Side-chain replacements in a nanobody designed against a 4Fe-4S ferredoxin-type protein

The target is a 4Fe-4S ferredoxin-type domain-containing protein from an Anaerolineae bacterium, possibly represented here by a single domain. The site combines strand residues with neighboring loops and helices, and the binder is a nanobody (VHH).

Target sequence: MAKRRGLVVNLERCTGCFACEVACKQEHNLPEGEKWIHVETLGPYEVNGELAMDFVPLATDKCDFCKSRVAAGREPFCVETCPTQALALHDEEQILCLLRTGPRIQICKMGD

Starting nanobody sequence: QVQLQESGGGLVQAGGSLRLSCTASGRSLSLYNTGWFRQAPGKDREFVAAINSSGGITDNAGSVKGRFTISRDNAKNTVYLQMNSLKPEDTAVYYCAATFFGLRPRTELWDYWGQGTQVTVSS

Backbone model:
Amino acid sequence: MAKRRGLVVNLERCTGCFACEVACKQEHNLPEGEKWIHVETLGPYEVNGELAMDFVPLATDKCDFCKSRVAAGREPFCVETCPTQALALHDEEQILCLLRTGPRIQICKMGD
Amino acid sequence: QVQLQESGGGLVQAGGSLRLSCTASGRSLSLYNTGWFRQAPGKDREFVAAINSSGGITDNAGSVKGRFTISRDNAKNTVYLQMNSLKPEDTAVYYCAATFFGLRPRTELWDYWGQGTQVTVSS
């Protein structure tokens, strides 16, 4: 089984609500202005004659995939809190399979 | 891509037990979170239980908590729903579903679905 893990986002589901930023701040008791995950806004651009925007959560090098939470049998808090379930923490095999489903999957951070 | 097939449904008396199976082909179920939903005639499809890809996290609807147990056997590429203390109100078509993302009880968040298996609980 692959041991390397990554946080991934389904761009079709992410609404840019910033719940992941808030959850990460609460879980790690982050000081004001510090983010271990940040939502980037992409667009607007045109798709099939309609305007669209994407929101991409991107994790910094300080993100540890909520290792304490995961060791306790829970998911990262950004994953758990996401109202549209746009985020997941997966191993390499899962990520490779998921990337083959289409171009609307992005890696937020790969671990070592 | 993943194809899901439910089995193990049937007719059972109230108070009885059944075990449903969801077997996958095309892909390993170990890659997916898997859930069970059910739909009684004239009602919307409702969440029953879910298990994440590793099996370490489960969730159950309140109406079945303590009576139904979801589990997985990745060697058999199968997820189970053990249904105990069955009641007539458990009568429904039971559906297996899979997703890479989350365990929430909203049907639109589950990407792959089986055809369903009928469970009928007689009084």
């Amino acid at each position: 089984m692959a041991k390397r893990r990554g946080l991934v986002v389904n761009l079709e589901r992410c609404t840019g609500c910033f719940a992941c930023e808030v959850a990460c701040k609460q879980e790690h008791n982050l000081p004001e202005g510090e983010k271990w995950i940040h939502v980037e806004t992409l667009g607007p651009y045109e798709v099939n004659g309609e305007l669209a925007m994407d929101f991409v959560p991107l994790a910094t090098d300080k993100c540890d995939f909520c290792k304490s939470r995961v060791a306790a049998g829970r998911e990262p808090f950004c994953v758990e809190t996401c109202p549209t379930q746009a985020l997941a923490l997966h191993d390499e095999e899962q990520i490779l399979c998921l990337l083959r489903t289409g171009p609307r999957i992005q890696i937020c951070k790969m671990g070592d | 891509q993943v194809q899901l097939q439910e089995s193990g449904g049937g007719l059972v008396q109230a108070g009885g037990s059944l075990r449903l199976s969801c077997t996958a082909s095309g892909r390993s179920l170990s890659l997916y979170n898997t859930g069970w939903f059910r739909q009684a005639p004239g009602k919307d499809r409702e969440f029953v239980a879910a298990i994440n890809s590793s099996g370490g996290i489960t969730d159950n609807a309140g109406s079945v908590k303590g009576r139904f147990t979801i589990s997985r056997d990745n060697a058999k590429n199968t997820v189970y729903l053990q249904m105990n203390s069955l009641k007539p109100e458990d009568t429904a078509v039971y559906y297996c579903a899979a997703t890479f993302f989350g365990l929430r009880p909203r049907t639109e968040l589950w990407d792959y679905w089986g055809q369903g298996t009928q469970v009928t609980v007689s009084s």

Residues are numbered sequentially along each chain, not by an antibody scheme. All structures and binding effects described here are computed rather than measured.

In the starting model, the binder's CDR3 places Phe101 among target strand residues, including Val8, Val9, Leu87 and Ile105, and runs past target Arg13 and Gln85. CDR1 meets the target helix bearing Glu93, Gln94 and Cys97, while CDR2 reaches Gln94 and the Gly73–Glu75 loop. Each design is made from, and compared with, the best one so far, called the incumbent. Replacements are always in the binder.

Design 1. Ile57Ser is expected to hurt. In CDR2, Ile57 rests against target Gly73, Arg74 and Glu75, whereas the shorter serine only grazes Gly73. Binder Phe101 also loses its contact with target Ile105. Serine probably lacks the reach and nonpolar surface to cover this loop, and the starting design remains the incumbent.

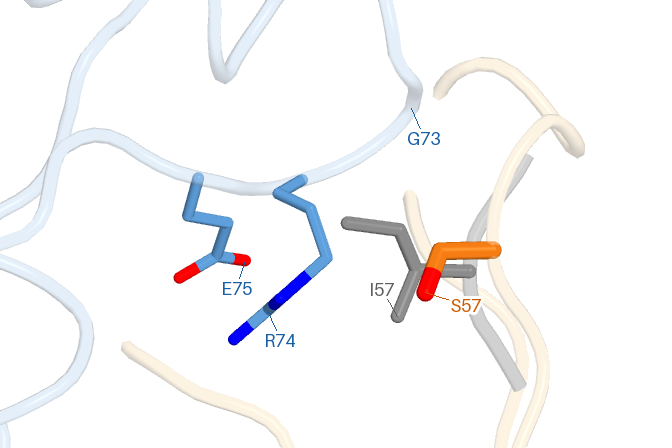
Ile57Ser beside target Gly73, Arg74 and Glu75, with the old side chain in gray, the new one in orange and target residues in blue. These views use one predicted model apiece and draw its polar contacts as dashes; the text counts only contacts that most of the models share.

Design 2. Leu109Phe comes out ahead in the prediction. This CDR3 position keeps its backbone hydrogen bond to target Arg13 and its contacts with Arg13 and Gln85, and the ring now reaches Thr84 too. A broader, flatter side chain plausibly covers more of these loops. Phe109 is carried forward in the new incumbent.

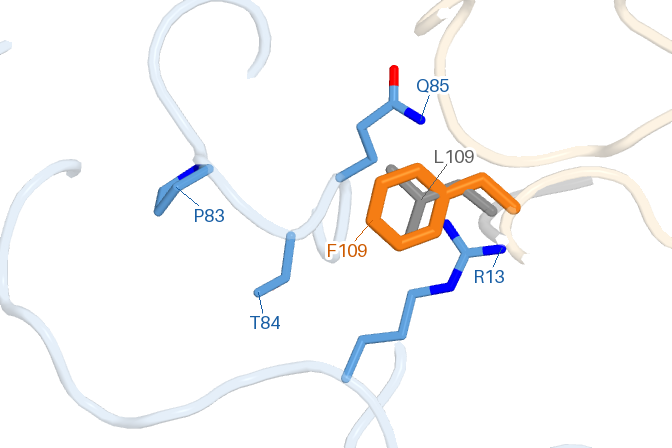
Leu109Phe with target Arg13, Pro83, Thr84 and Gln85.

Design 3. Leu31Ser/Phe101Ser is strongly disfavored by the calculation. In the incumbent, Leu31 lies against target Glu93, Gln94 and Cys97, while Phe101 sits among Val8, Asn10, Ala86, Leu87, Ala88 and Leu98. With both reduced to serine, the nanobody cannot be placed reliably. Lost hydrophobic burial is a likely cause, although the share of each replacement is unknown.

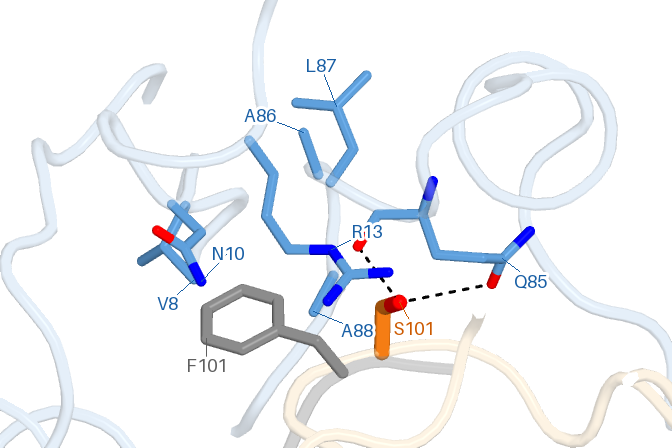
Phe101Ser with target Val8, Asn10, Arg13 and Gln85 through Ala88.

Design 4. Phe100Ala/Gly102Asn falls far behind in the prediction. Binder Phe100 covers target Cys97 and Leu98 and forms a backbone hydrogen bond to His90, while Gly102 just brushes Gln85. The variant yields no trustworthy binding geometry. Removing the ring, restricting the glycine's backbone, or both could be responsible.

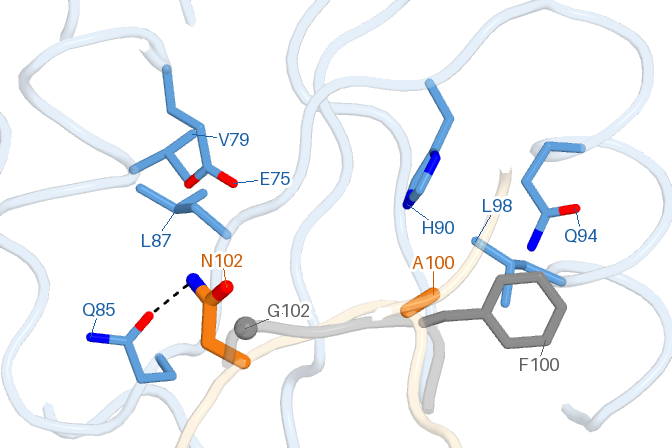
Phe100Ala/Gly102Asn with target Glu75, Val79, Gln85, Leu87, His90, Gln94 and Leu98.

Design 5. Arg27Lys/Phe101Trp is expected to help. Lys27 keeps the arginine's contact with target Cys97, though it lies near the like-charged target Arg100. Trp101 retains the phenylalanine's packing partners and adds Val9, Arg13, Gln85 and Ile105, while its backbone hydrogen bond moves from Arg13 to Gln85. The larger indole may fill this pocket better, but the gain belongs to the pair, and both replacements enter the incumbent.

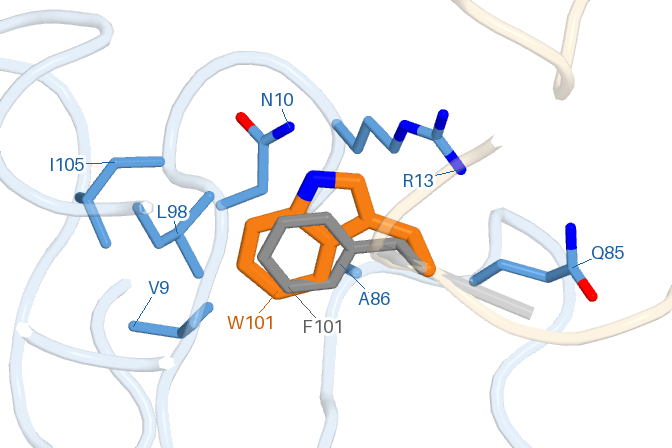
Phe101Trp with target Val9, Asn10, Arg13, Gln85, Ala86, Leu98 and Ile105.

Design 6. Trp101Gln/Phe109Gln is expected to hurt substantially. The incumbent uses Trp101 to fill the pocket and Phe109 to cover target Thr84 and Gln85. With flexible, polar glutamines in their place, the modelled binding mode becomes uncertain. Both rings are removed together, so their contributions cannot be separated.

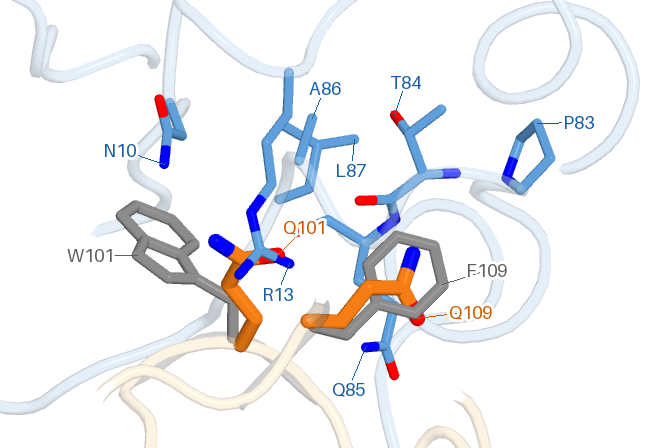
Trp101Gln/Phe109Gln laid onto the earlier design's pose, with target Asn10, Arg13 and Pro83 through Leu87.

Design 7. The calculation strongly disfavors Lys27Ile. Lysine reaches target Cys97, whereas isoleucine makes no lasting contact with the target, and binder Trp101 loses its backbone hydrogen bond to Gln85. Removing the positive charge near target Arg100 evidently does not compensate. A long, flexible side chain may be needed to reach the helix, though the contacts hardly account for so large a drop.

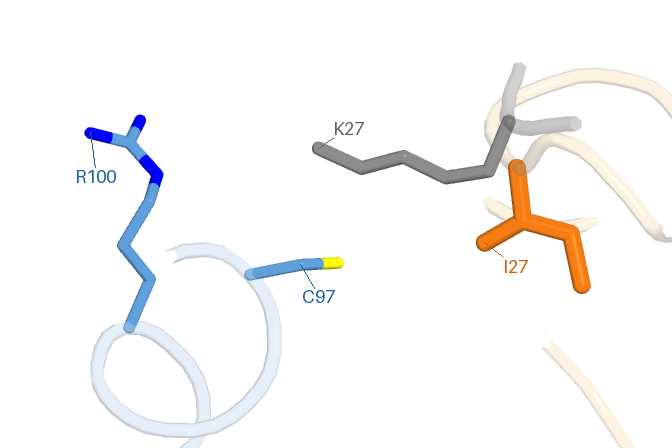
Lys27Ile with target Cys97 and Arg100.

Design 8. Phe109Asp comes out behind in the prediction. Aspartate keeps the backbone hydrogen bond to target Arg13 and adds a salt bridge with it, but gives up the ring's contacts with Thr84 and Gln85. Surface coverage appears to be worth more here than a charge pair, perhaps because binder Asp111 already pairs with Arg13 in the starting model.

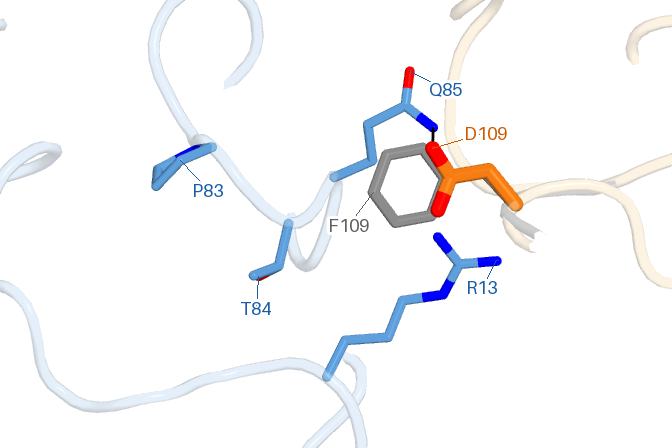
Phe109Asp with target Arg13, Pro83, Thr84 and Gln85.

Design 9. Trp101Phe/Phe109Leu, which restores two starting residues, is disfavored by the calculation. Phe101 reaches nearly the same target residues as tryptophan, exchanging packing against Arg13 for a backbone hydrogen bond to it. Leu109 touches Arg13 but misses Thr84, and binder Lys27 no longer lies close to target Arg100. The result agrees with design 2 in suggesting that bulk pays, without isolating the effect of Trp101.

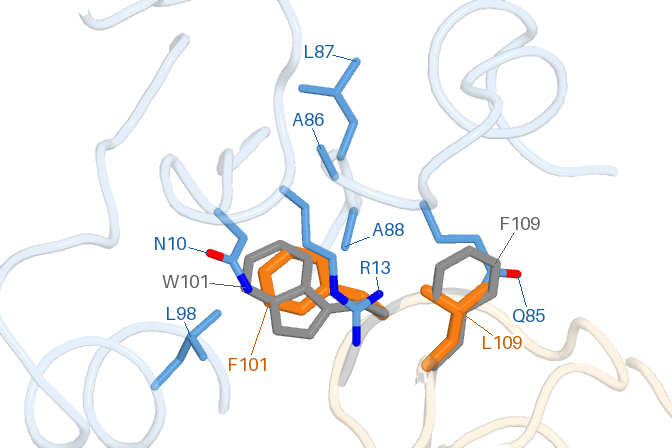
Trp101Phe/Phe109Leu with target Asn10, Arg13, Gln85 through Ala88, and Leu98.

Design 10. Ser30Leu/Phe109Tyr is expected to hurt. In CDR1, Ser30 lightly touches target Gln94, while leucine finds no stable partner. Tyr109 contacts Arg13 and Thr84 but leaves Gln85. Elsewhere, binder Ile57 loses Gly73 and Arg74, and binder Arg104 loses its hydrogen bond to the Glu80 backbone. These scattered losses suggest a shifted fit, which either replacement could cause.

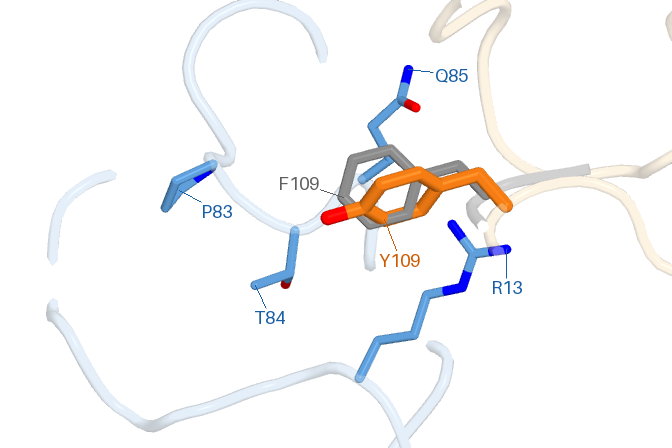
Phe109Tyr with target Arg13, Pro83, Thr84 and Gln85.

Design 11. With Leu103Ile, the design falls behind in the prediction. Leu103 in CDR3 forms a backbone hydrogen bond to target Gln85, whereas isoleucine has no persistent contact. Binder Trp101 also loses its bond to Gln85, and Ile57 loses its contacts with Gly73 and Arg74. The change in side-chain shape may alter how the loop sits.

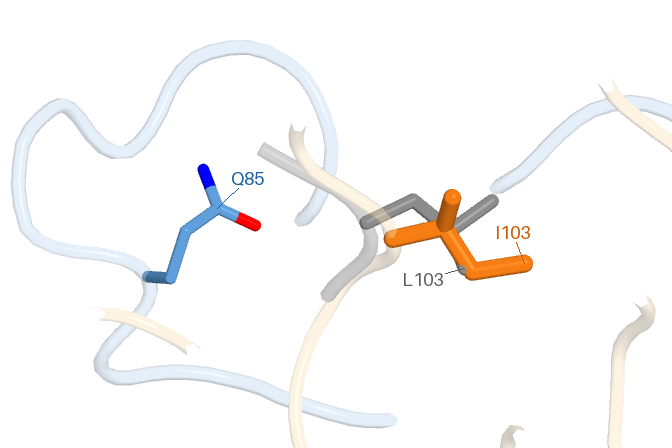
Leu103Ile with target Gln85.

Design 12. The calculation disfavors Gly102Ser. Serine turns the glycine's marginal contact with target Gln85 into a hydrogen bond, but binder Trp101, Leu103 and Arg104 all lose their backbone bonds to that residue. Glycine probably allows a loop conformation that is harder to adopt with a side chain present.

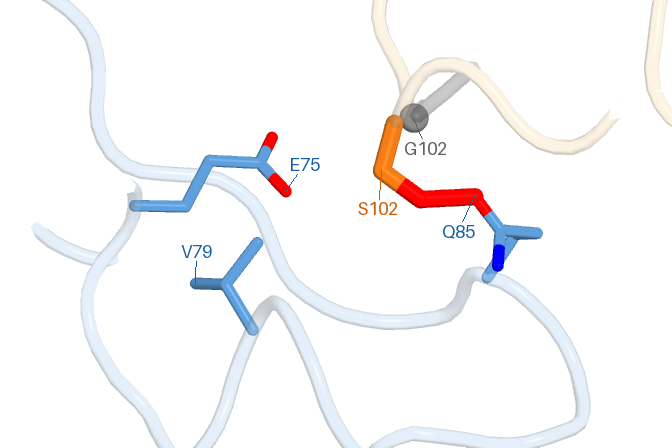
Gly102Ser with target Glu75, Val79 and Gln85.

Design 13. Arg104Ser leaves the prediction essentially unchanged. Arginine hydrogen-bonds to the backbone of target Glu80 and Cys82 and uses its own backbone to bond to Gln85, while serine merely rests against Gln85. Binder Gly102 gains a backbone bond to Gln85 as Trp101 and Leu103 lose theirs. The arginine's bonds seem to bring little net benefit, perhaps because water competes for them. The incumbent retains Arg104.

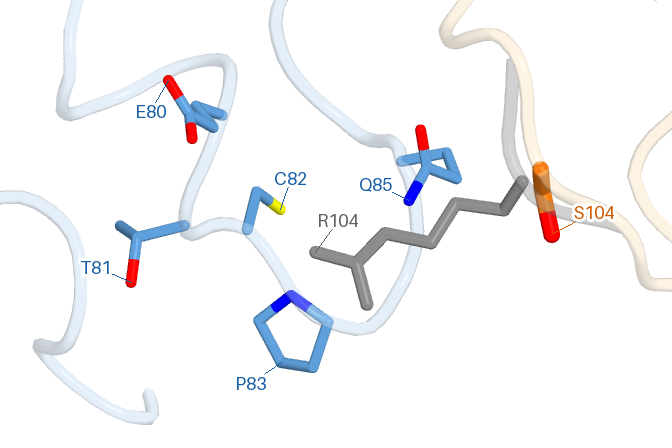
Arg104Ser with target Glu80 through Pro83, and Gln85.

Design 14. Tyr112Arg is expected to hurt. Tyr112, at the end of CDR3, only skims target Thr101, and arginine makes no consistent contact. So small a change at the interface does not explain the outcome, though the tyrosine may help support the binder's own loop.

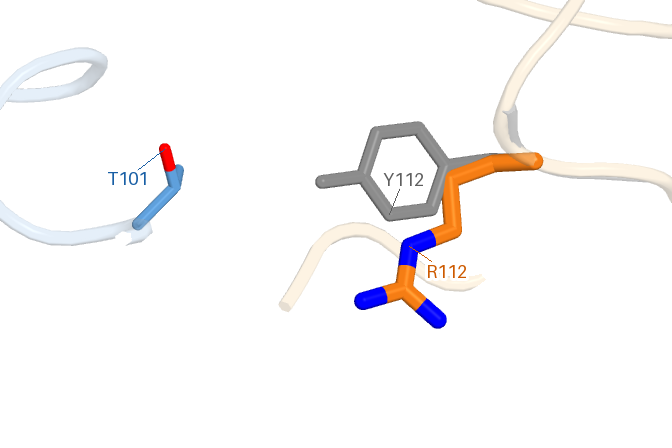
Tyr112Arg with target Thr101.

Design 15. Trp101Asn/Gly102Met comes out far behind in the prediction. A small amide replaces the indole that spans the target pocket from Val8 to Leu98 and Ile105, and a long side chain replaces the glycine beside Gln85. No dependable arrangement of the complex emerges. An underfilled pocket and a constrained loop are both plausible causes.

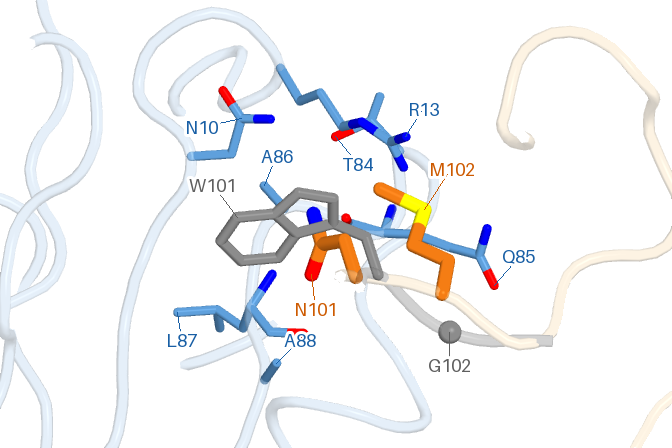
Trp101Asn/Gly102Met laid onto the earlier design's pose, with target Asn10, Arg13 and Thr84 through Ala88.

Design 16. Gly102Ala is expected to hurt greatly. Alanine keeps the faint contact with target Gln85 and adds equally faint ones with Glu75 and Val79. Binder Trp101 and Leu103 lose their backbone bonds to Gln85, and Ile57 loses Arg74. Even a methyl group seems to disturb this part of the loop, and it cannot offer the hydrogen bond that may have softened the loss with serine.

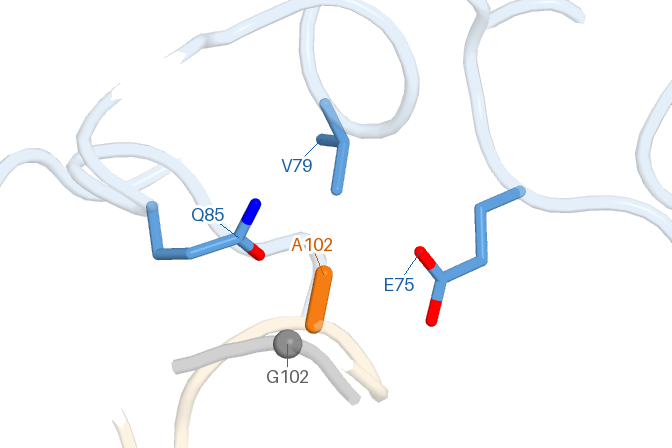
Gly102Ala with target Glu75, Val79 and Gln85.

Design 17. Leu103Thr is favored by the calculation. Threonine only grazes target Gln85, and the backbone bonds to Gln85 from both this position and binder Trp101 disappear, so the contacts do not explain the gain. Isoleucine is also beta-branched and fared worse, which suggests that smaller size or polarity matters more than branching. Thr103 joins the incumbent.

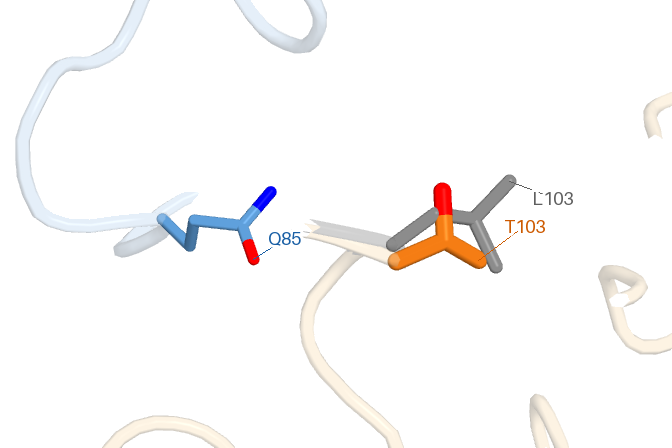
Leu103Thr with target Gln85.

Design 18. Leu31Phe is strongly disfavored by the calculation. The ring meets the same target residues as leucine, Glu93, Gln94 and Cys97, but the position loses its backbone hydrogen bond to Gln94. New backbone bonds from binder Ser30 to Gln94 and from Trp101 to Gln85 do not make up the difference. The rigid ring may fit the helix less comfortably, although the size of the penalty is not obvious from the contacts.

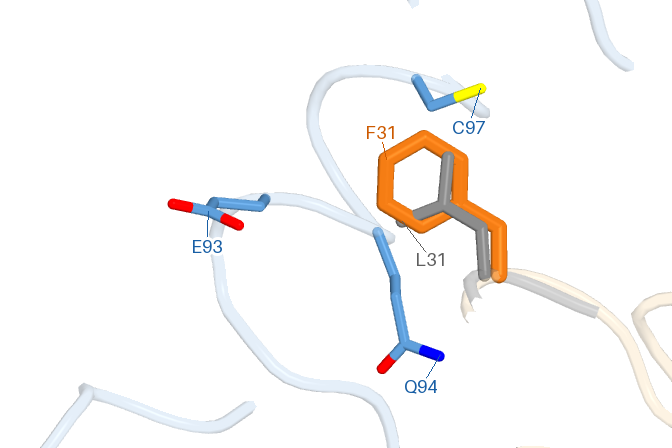
Leu31Phe with target Glu93, Gln94 and Cys97.

Design 19. Trp101Tyr lands far behind in the prediction. Tyrosine gains a backbone hydrogen bond to target Gln85 but loses the contacts with Val8, Val9, Leu87 and Ile105. Phenylalanine can reach those residues, so the likelier difficulty is the hydroxyl, which would be costly to bury among nonpolar side chains.

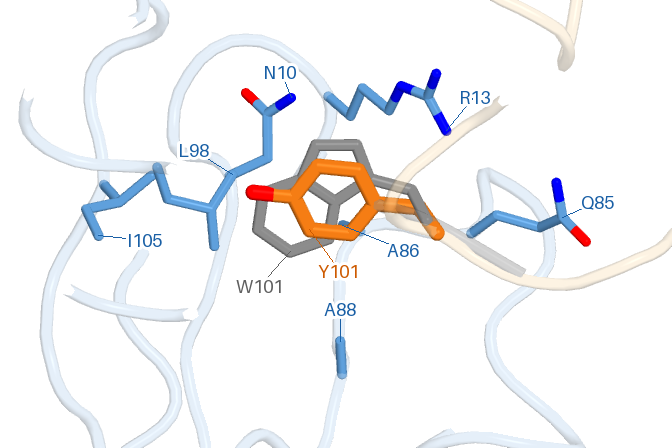
Trp101Tyr with target Asn10, Arg13, Gln85, Ala86, Ala88, Leu98 and Ile105.

The best design overall is design 17, which carries Arg27Lys/Phe101Trp/Leu103Thr/Leu109Phe. It comes out far ahead of the starting nanobody in the prediction, and its modelled interface is of moderate confidence.

Final nanobody sequence: QVQLQESGGGLVQAGGSLRLSCTASGKSLSLYNTGWFRQAPGKDREFVAAINSSGGITDNAGSVKGRFTISRDNAKNTVYLQMNSLKPEDTAVYYCAATFWGTRPRTEFWDYWGQGTQVTVSS

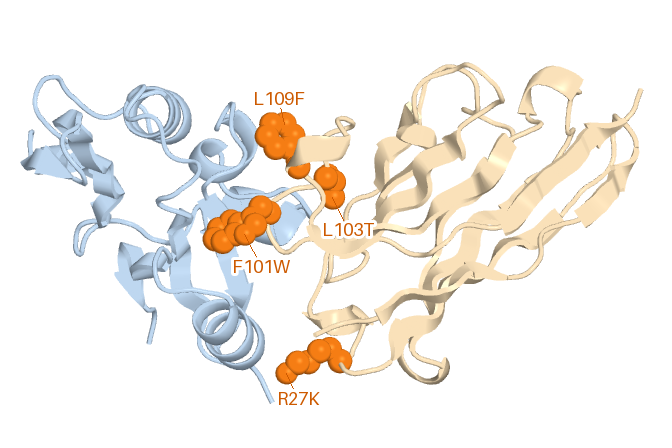
The final complex, with the target in pale blue, the binder in pale orange and the side chains that differ from the start as orange spheres.

Against this target, the predictions favor a large, nonpolar aromatic at binder position 101, filling the pocket lined by target Val8, Val9, Leu87, Leu98 and Ile105. The best design uses tryptophan, phenylalanine also fits, and tyrosine is strongly disfavored. Beside it, the calculation prefers glycine at 102, threonine at 103, and phenylalanine at 109 over target Thr84 and Gln85. Along the target helix, it favors leucine at binder position 31 and a long side chain such as lysine at 27, while isoleucine outperforms serine at 57 and tyrosine outperforms arginine at 112. Binder Phe100 and Asp111 remain in the interface but are never replaced alone, and Arg104 can give way to serine with little predicted change.

The predictions argue against a polar side chain in the pocket, any added bulk at 102, an aromatic ring at 31, and trading the ring at 109 for a salt bridge. Individual hydrogen bonds, especially to target Gln85, are a poor guide, and close nonpolar fit with an unstrained CDR3 appears to count for more.